How can a binder grip a surface where charged side chains, which favor water, lie beside aromatic and aliphatic ones, which favor burial? That is the problem posed by this thioredoxin-like fold domain-containing protein from Geomicrobium, and the binder here is a nanobody. All structures and binding outcomes below come from modeling the two together, and none is measured.

Target sequence: MIAELSEQQFNEYERGYVLVVSPFCYTCQIAERFVYEASKVCGIEGSVYKINLQLTKHVAEKEQIMSVPTLLYKDGEHRERLVTMKSVLNVVHWMSAREEEH

Starting nanobody: QVQLVESGGGLVQAGGSLRLSCAASGRTRSIHFIGWFRQAPGKEREIVGAINWVVGTTYYADSVRGRVTISRDYAQNTVYLQMNSLKPEDTAVYYCAASLGRRLALVFLAGYYQYWGQGTQVTVSS

The predicted pose of the binder on its target:
């Protein structure tokens, strides 16, 4: 399963993946499964996280989150995001491109 | 960029307990894993356990499972290794190390870690 970050942990987390979800969001449940399985394929299981937008309301504004689910990649101030997660392979492709950056 | 300093080592009787500290400084937000390693005289450096710096999940070598606990203090940028029921074979120099990598499968490998402390001696007498 994917570990949930507090707002403070999110703000301190400098580099990596965060899945942005909301309660009562069926597509978020599907996305979480895709992201979890993709993380195993990419060899980063246990090193991808999620945030619950209801508990981290300032994150939505600060990060300009317009929809859920959104898979966010953070690298310092740099941001990349995937808003359409069609399959495990779709997420694997997206994650792999970022992991090859070194 | 990341500096690590261990402390808390010393002489302790078998069956006793000891708590080691690893203070991190520099670019600590870039750390993903902290590992505790040890090296006994004449032996190769071996993993004791690791902690996910971000969320605090811990992982332990089988040789010490049940006798050690790794924890993190967010405010102090410090990781702890609590060791209980110490045995003479636990005598070693203990190192903390930091990795910026995200690969959980590699956290038990010393080569995965880029930054190392100088080590602290633990001696367990019978």
């Amino acid at each position: 399963m994917i570990a949930e970050l507090s707002e403070q942990q999110f703000n301190e987390y400098e580099r990596g993946y965060v899945l942005v979800v909301s309660p009562f969001c069926y597509t978020c449940q599907i996305a979480e499964r895709f992201v979890y399985e993709a993380s195993k394929v990419c060899g980063i299981e246990g090193s991808v996280y999620k945030i619950n937008l209801q508990l981290t309301k300032h994150v939505a504004e600060k990060e300009q989150i317009m929809s859920v689910p959104t898979l966010l990649y953070k690298d310092g101030e740099h941001r990349e995001r995937l808003v359409t997660m069609k399959s495990v392979l779709n997420v694997v492709h997206w994650m792999s491109a970022r992991e090859e950056e070194h | 960029q990341v500096q690590l300093v261990e402390s808390g080592g010393g002489l302790v009787q078998a069956g006793g307990s000891l708590r080691l500290s690893c203070a991190a400084s520099g670019r600590t937000r870039s750390i993903h894993f902290i590992g505790w390693f040890r090296q006994a005289p004449g032996k190769e450096r071996e993993i004791v356990g690791a902690i996910n710096w971000v969320v605090g999940t811990t992982y332990y070598a089988d040789s010490v499972r049940g006798r050690v606990t790794i924890s993190r203090d967010y405010a102090q940028n410090t990781v702890y290794l609590q060791m209980n029921s110490l045995k003479p074979e636990d005598t070693a120099v203990y190192y903390c190390a930091a990795s910026l990598g995200r690969r959980l499968a590699l956290v038990f490998l010393a080569g995965y870690y880029q930054y190392w402390g100088q080590g602290t001696q633990v001696t367990v007498s019978s």

Numbering runs sequentially along each chain. Each candidate is compared with the reference, the best design so far.

## Candidate 1

Binder Arg29 rests against target Glu12, while binder Arg102 contacts Gly16, Ile44 and Ser47 and forms a salt bridge with Glu99. What follows from Arg29→Tyr with Arg102→Asp?

Prediction: Binding is far less likely, by the model, which finds no reliable pose. Aspartate may repel target Glu99, but the two changes cannot be separated.

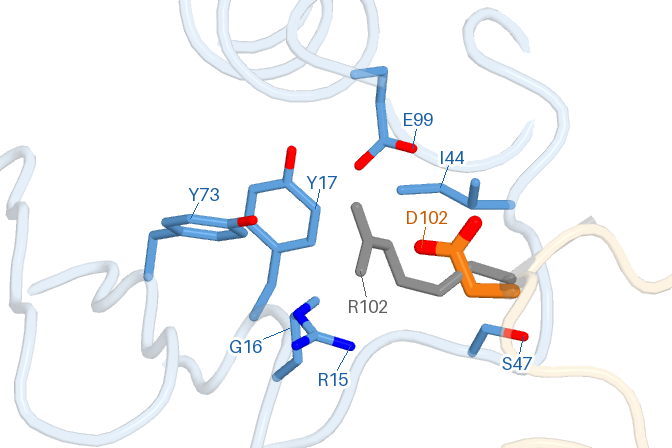
Arg102→Asp overlaid on the reference pose near target Ile44, Ser47 and Glu99, with the old side chain gray, the new one orange and target residues blue. Dashes in these pictures mark polar contacts in a single prediction; the description keeps to bonds found in a majority of the models.

## Candidate 2

In the binder's CDR1, Ser30 hydrogen-bonds to target Glu14. What does Ser30→Arg do?

Prediction: Predicted affinity rises. Arginine lies along Glu14 and forms salt bridges with it and target Asp75, apparently outweighing the like charge of nearby target Arg15. This becomes the reference.

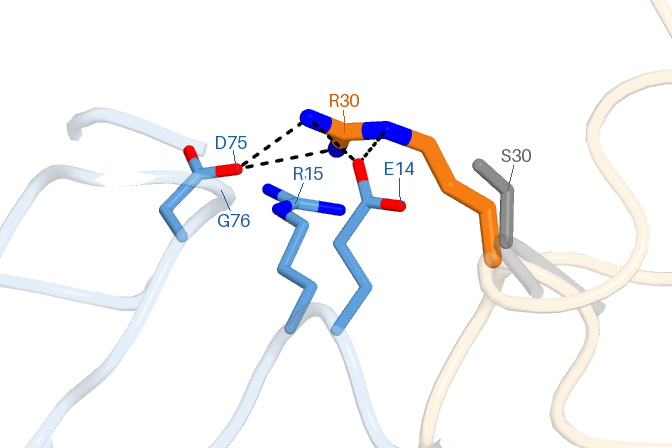
Ser30→Arg with target Glu14, Arg15 and Asp75.

## Candidate 3

Arg103, in the binder's CDR3, hydrogen-bonds to the backbone of target Cys42. How does Arg103→Tyr fare?

Prediction: The change is predicted to weaken binding and is dropped. The ring contacts target Gly43 and Ile44, which seems a poor exchange for the hydrogen bond.

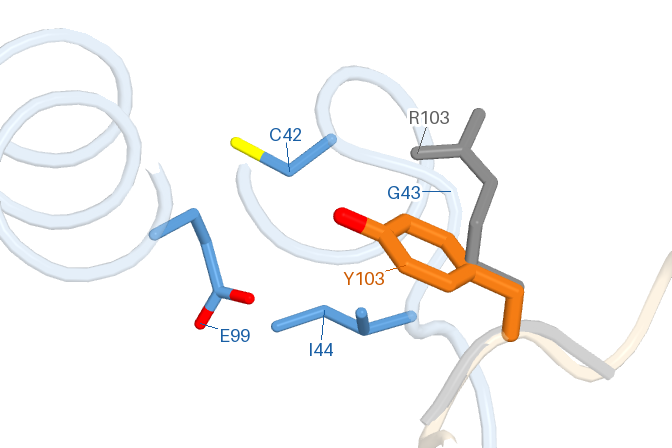
Arg103→Tyr with target Cys42, Gly43 and Ile44.

## Candidate 4

Binder Val55, in CDR2, sits against target Tyr49. What is the effect of Val55→Leu?

Prediction: Predicted affinity falls sharply, so valine stays. Leucine touches both Tyr49 and target Ala3, and these contacts do not explain the loss.

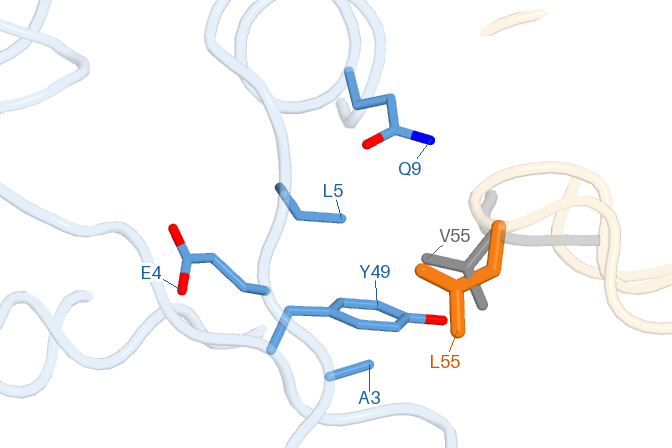
Val55→Leu with target Ala3, Leu5 and Tyr49.

## Candidate 5

Leu100 of the binder's CDR3 only grazes target Arg15. Does Leu100→Ile matter?

Prediction: Predicted affinity holds about level, and the reference stands. Isoleucine is equally peripheral. Binder Arg103 loses its bond to target Cys42, so that bond alone may not explain candidate 3.

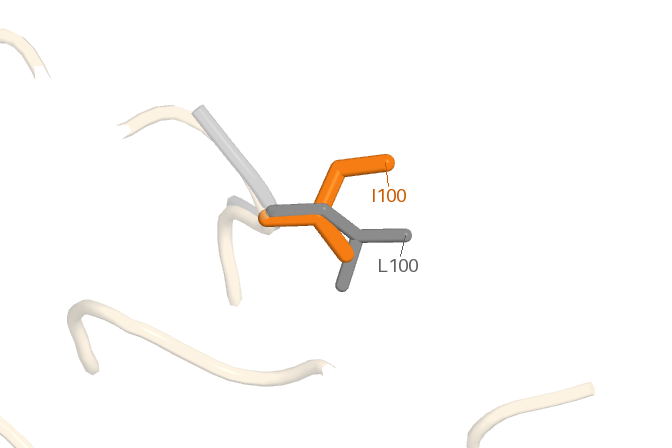
Leu100→Ile, with no target residue close enough to draw.

## Candidate 6

Binder Arg102 pairs with target Glu99, contacts Ile44, bonds through its backbone to Ser47 and lies near the like charge of Arg15. What happens with Arg102→Tyr?

Prediction: The candidate is expected to be a much weaker binder and is set aside. Tyrosine keeps the backbone bond and spreads across target Arg15, Gly16, Tyr17, Ile44, Tyr73 and Glu99, while binder Leu104 gains contacts too. The salt bridge is gone, suggesting that charge matters more here than contact area.

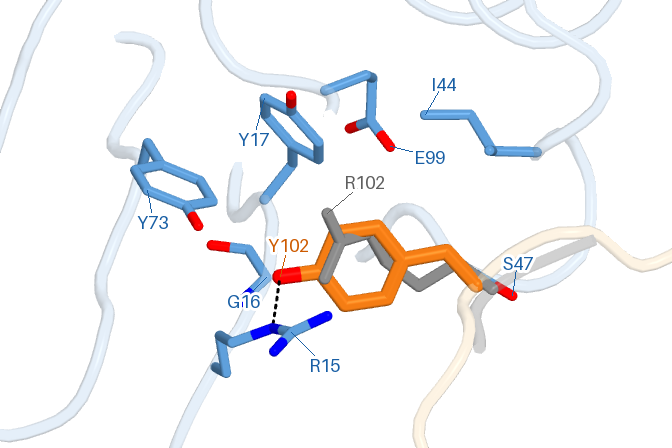
Arg102→Tyr with target Tyr17, Ile44, Tyr73 and Glu99.

## Candidate 7

Binder His32 touches target Tyr13. Binder Val54 meets Tyr13 and Tyr49, and its backbone bonds to Gln9. How do His32→Asn and Val54→Leu fare together?

Prediction: The pair is computed to be favorable and enters the reference. Asn32 hardly reaches Tyr13, but Leu54 keeps valine's contacts and extends to target Leu5, Gln9 and Glu12. Binder Trp53 also gains a hydrogen bond to Glu12. Fuller coverage of this largely nonpolar patch may help, though neither change is isolated.

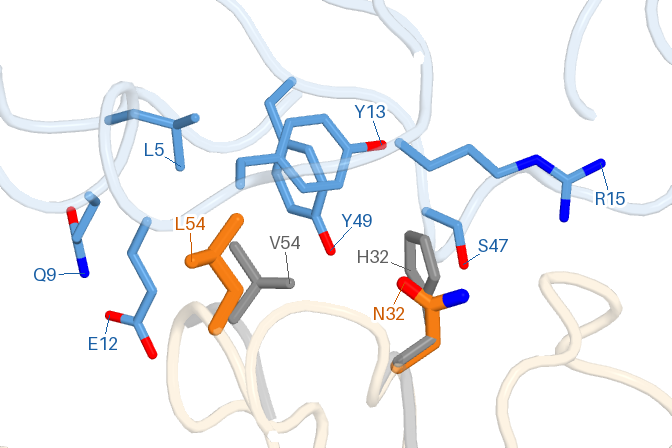
Val54→Leu and His32→Asn with target Leu5, Gln9, Tyr13 and Tyr49.

## Candidate 8

Binder Arg27, in CDR1, forms a salt bridge with target Glu14. What comes of Arg27→Ser?

Prediction: Expected binding is essentially unchanged, and the reference is kept. Serine makes no lasting contact, but binder Arg29 now touches Glu14. With Arg30 also serving that carboxylate, Arg27 may be redundant.

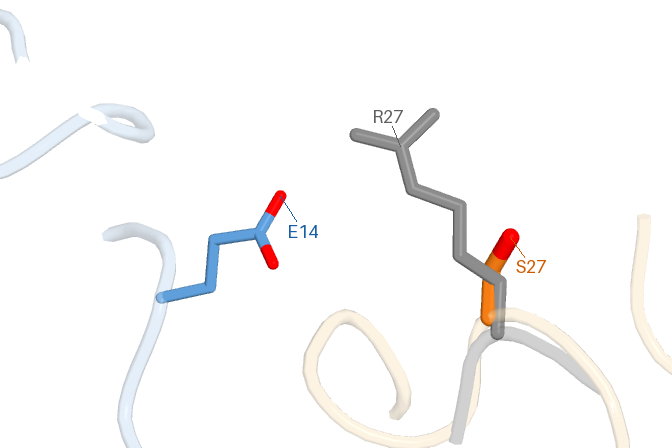
Arg27→Ser with target Glu14.

## Candidate 9

Binder Leu54 nestles among target Leu5, Gln9, Glu12, Tyr13 and Tyr49. What does Leu54→Lys bring?

Prediction: The model makes binding much less likely and settles on no dependable pose, so leucine stays. Despite the nearby Glu12, burying a charge among nonpolar groups is probably costly.

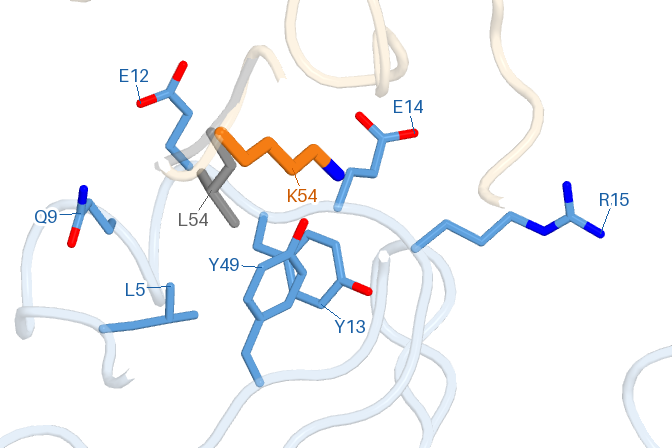
Leu54→Lys overlaid on the reference pose near target Leu5, Glu12, Tyr13 and Tyr49.

## Candidate 10

Binder Arg29 and Leu54 both touch target Glu12, with Leu54 also covering the tyrosine patch. What about Arg29→Glu with Leu54→Asp?

Prediction: The pair is computed to be strongly unfavorable, yields no trustworthy pose and is discarded. Both carboxylates could repel Glu12, and Asp54 would put charge on the patch, but their shares are unknown.

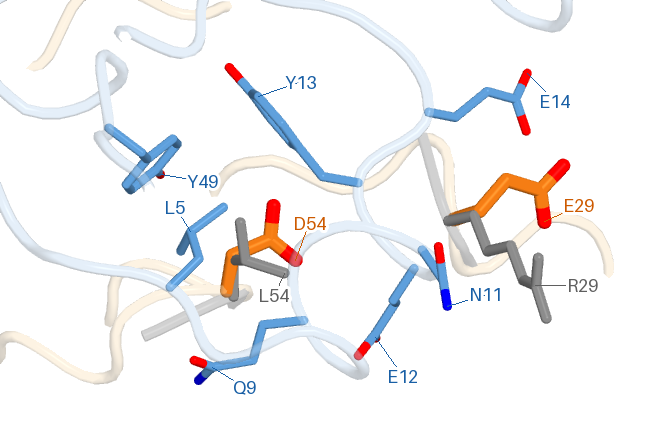
Leu54→Asp and Arg29→Glu overlaid on the reference pose near target Glu12, Tyr13 and Glu14.

## Candidate 11

Binder Leu54 spans the patch from target Leu5 to the rings of Tyr13 and Tyr49. How does Leu54→Met compare?

Prediction: Predicted affinity is about the same, and leucine is retained. Methionine keeps Gln9 and both tyrosines, which apparently suffices even though binder Trp53 loses its bond to Glu12.

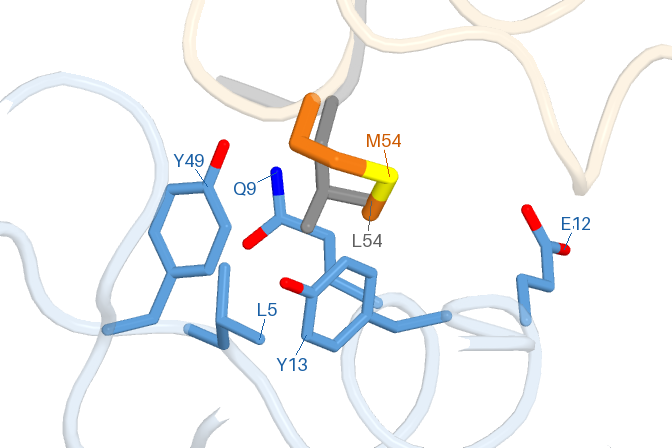
Leu54→Met with target Gln9, Tyr13 and Tyr49.

## Candidate 12

Binder Arg27 pairs with target Glu14, and binder Trp53 hydrogen-bonds to Glu12. What results from Arg27→Ser with Trp53→Tyr?

Prediction: The candidate is about as likely to bind, by the model, and the reference stands. Ser27 has no steady partner and Tyr53 merely brushes Glu12, so both original interactions seem dispensable.

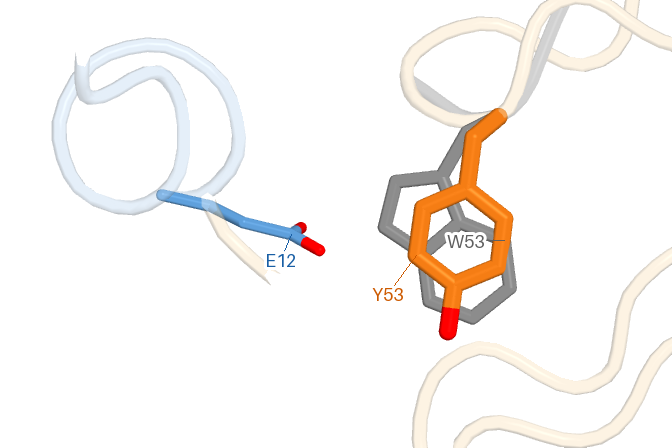
Trp53→Tyr with target Glu12.

## Candidate 13

Binder Arg30 bridges target Glu14 and Asp75. Where does Arg30→Asn lead?

Prediction: Predicted affinity falls, so arginine remains. Asparagine scarcely meets Glu14, and binder Arg27 loses its salt bridge as well. Like serine, asparagine probably lacks the reach and charge to engage both acids.

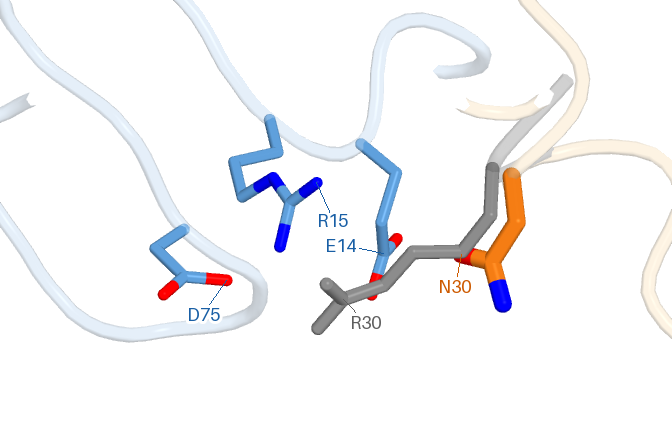
Arg30→Asn with target Glu14, Arg15 and Asp75.

## Candidate 14

Binder Arg30 engages target Glu14 and Asp75, and Leu54 covers the tyrosine patch. What if Arg30→Ser and Leu54→Val restore the starting residues?

Prediction: A weaker binder is expected, and neither change is kept. Ser30 only hydrogen-bonds to Glu14, Val54 no longer reaches Leu5, and target Glu12 loses its bonds to binder Trp53 and framework Arg72. Candidate 2 suggests that losing Arg30 explains at least part of the decline.

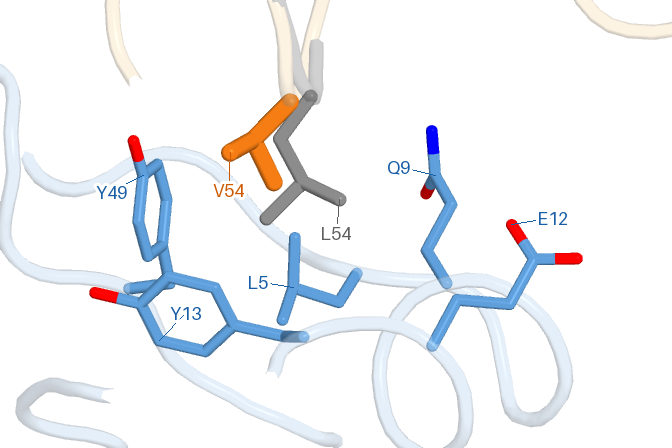
Leu54→Val with target Leu5, Glu12, Tyr13 and Tyr49.

## Candidate 15

Binder Leu54 contacts target Leu5, Gln9, Glu12 and both tyrosines. What is the result of Leu54→Tyr?

Prediction: The change is computed to be roughly neutral and is not adopted. Tyrosine keeps the backbone bond to Gln9 and leans on Glu12 and Tyr13, giving up Leu5 and Tyr49. The position seems to accept varied large, uncharged side chains.

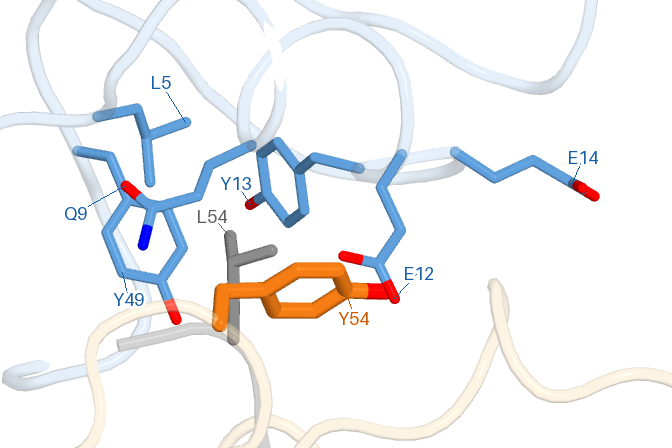
Leu54→Tyr with target Gln9, Glu12 and Tyr13.

## Candidate 16

Binder Arg27 pairs with target Glu14, while binder Val55 touches Ala3 and Tyr49. How do Arg27→Leu and Val55→Ile fare?

Prediction: Together they are predicted to weaken binding and are dropped. Leu27 has no stable contact, Ile55 keeps only Tyr49, and target Glu12 loses binder Trp53, Leu54 and Arg72. Since position 27 tolerates serine, extra bulk at 55 is the likelier cause, though this is not isolated.

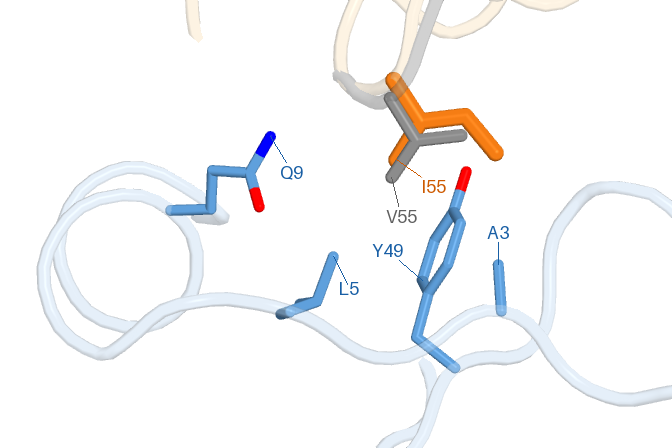
Val55→Ile with target Ala3 and Tyr49.

## What the target wants

The best design is candidate 7, carrying Ser30→Arg, His32→Asn and Val54→Leu. Its predicted binding is far stronger than that of the start, and its modeled interface is moderately confident.

Final nanobody: QVQLVESGGGLVQAGGSLRLSCAASGRTRRINFIGWFRQAPGKEREIVGAINWLVGTTYYADSVRGRVTISRDYAQNTVYLQMNSLKPEDTAVYYCAASLGRRLALVFLAGYYQYWGQGTQVTVSS

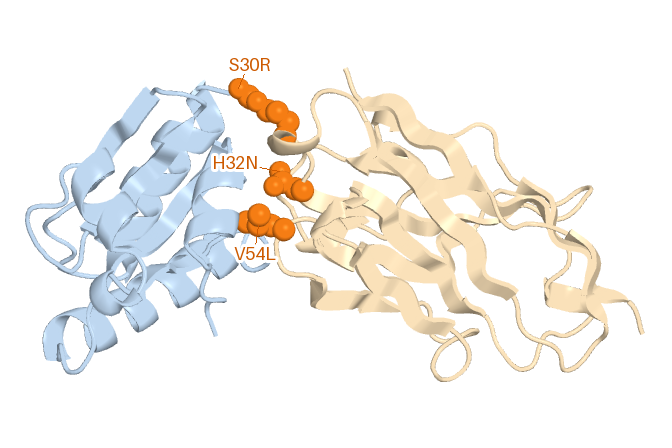
The final complex, with the target pale blue, the binder pale orange and side chains that differ from the start as orange spheres.

The predictions favor arginine at binder position 30, facing target Glu14 and Asp75, and at 102, facing Glu99. They also prefer arginine to tyrosine at 103, beside the Cys42 backbone. On the target's Tyr13 and Tyr49 patch, they favor a large, uncharged residue at binder position 54 (leucine, methionine or tyrosine), next to a compact valine at 55. Binder positions 27, 53 and 100 appear more forgiving.

The modeled results argue against charge at 54, extra bulk at 55, acidic residues facing the target's glutamates, and trading the salt bridges at 30 or 102 for neutral contacts.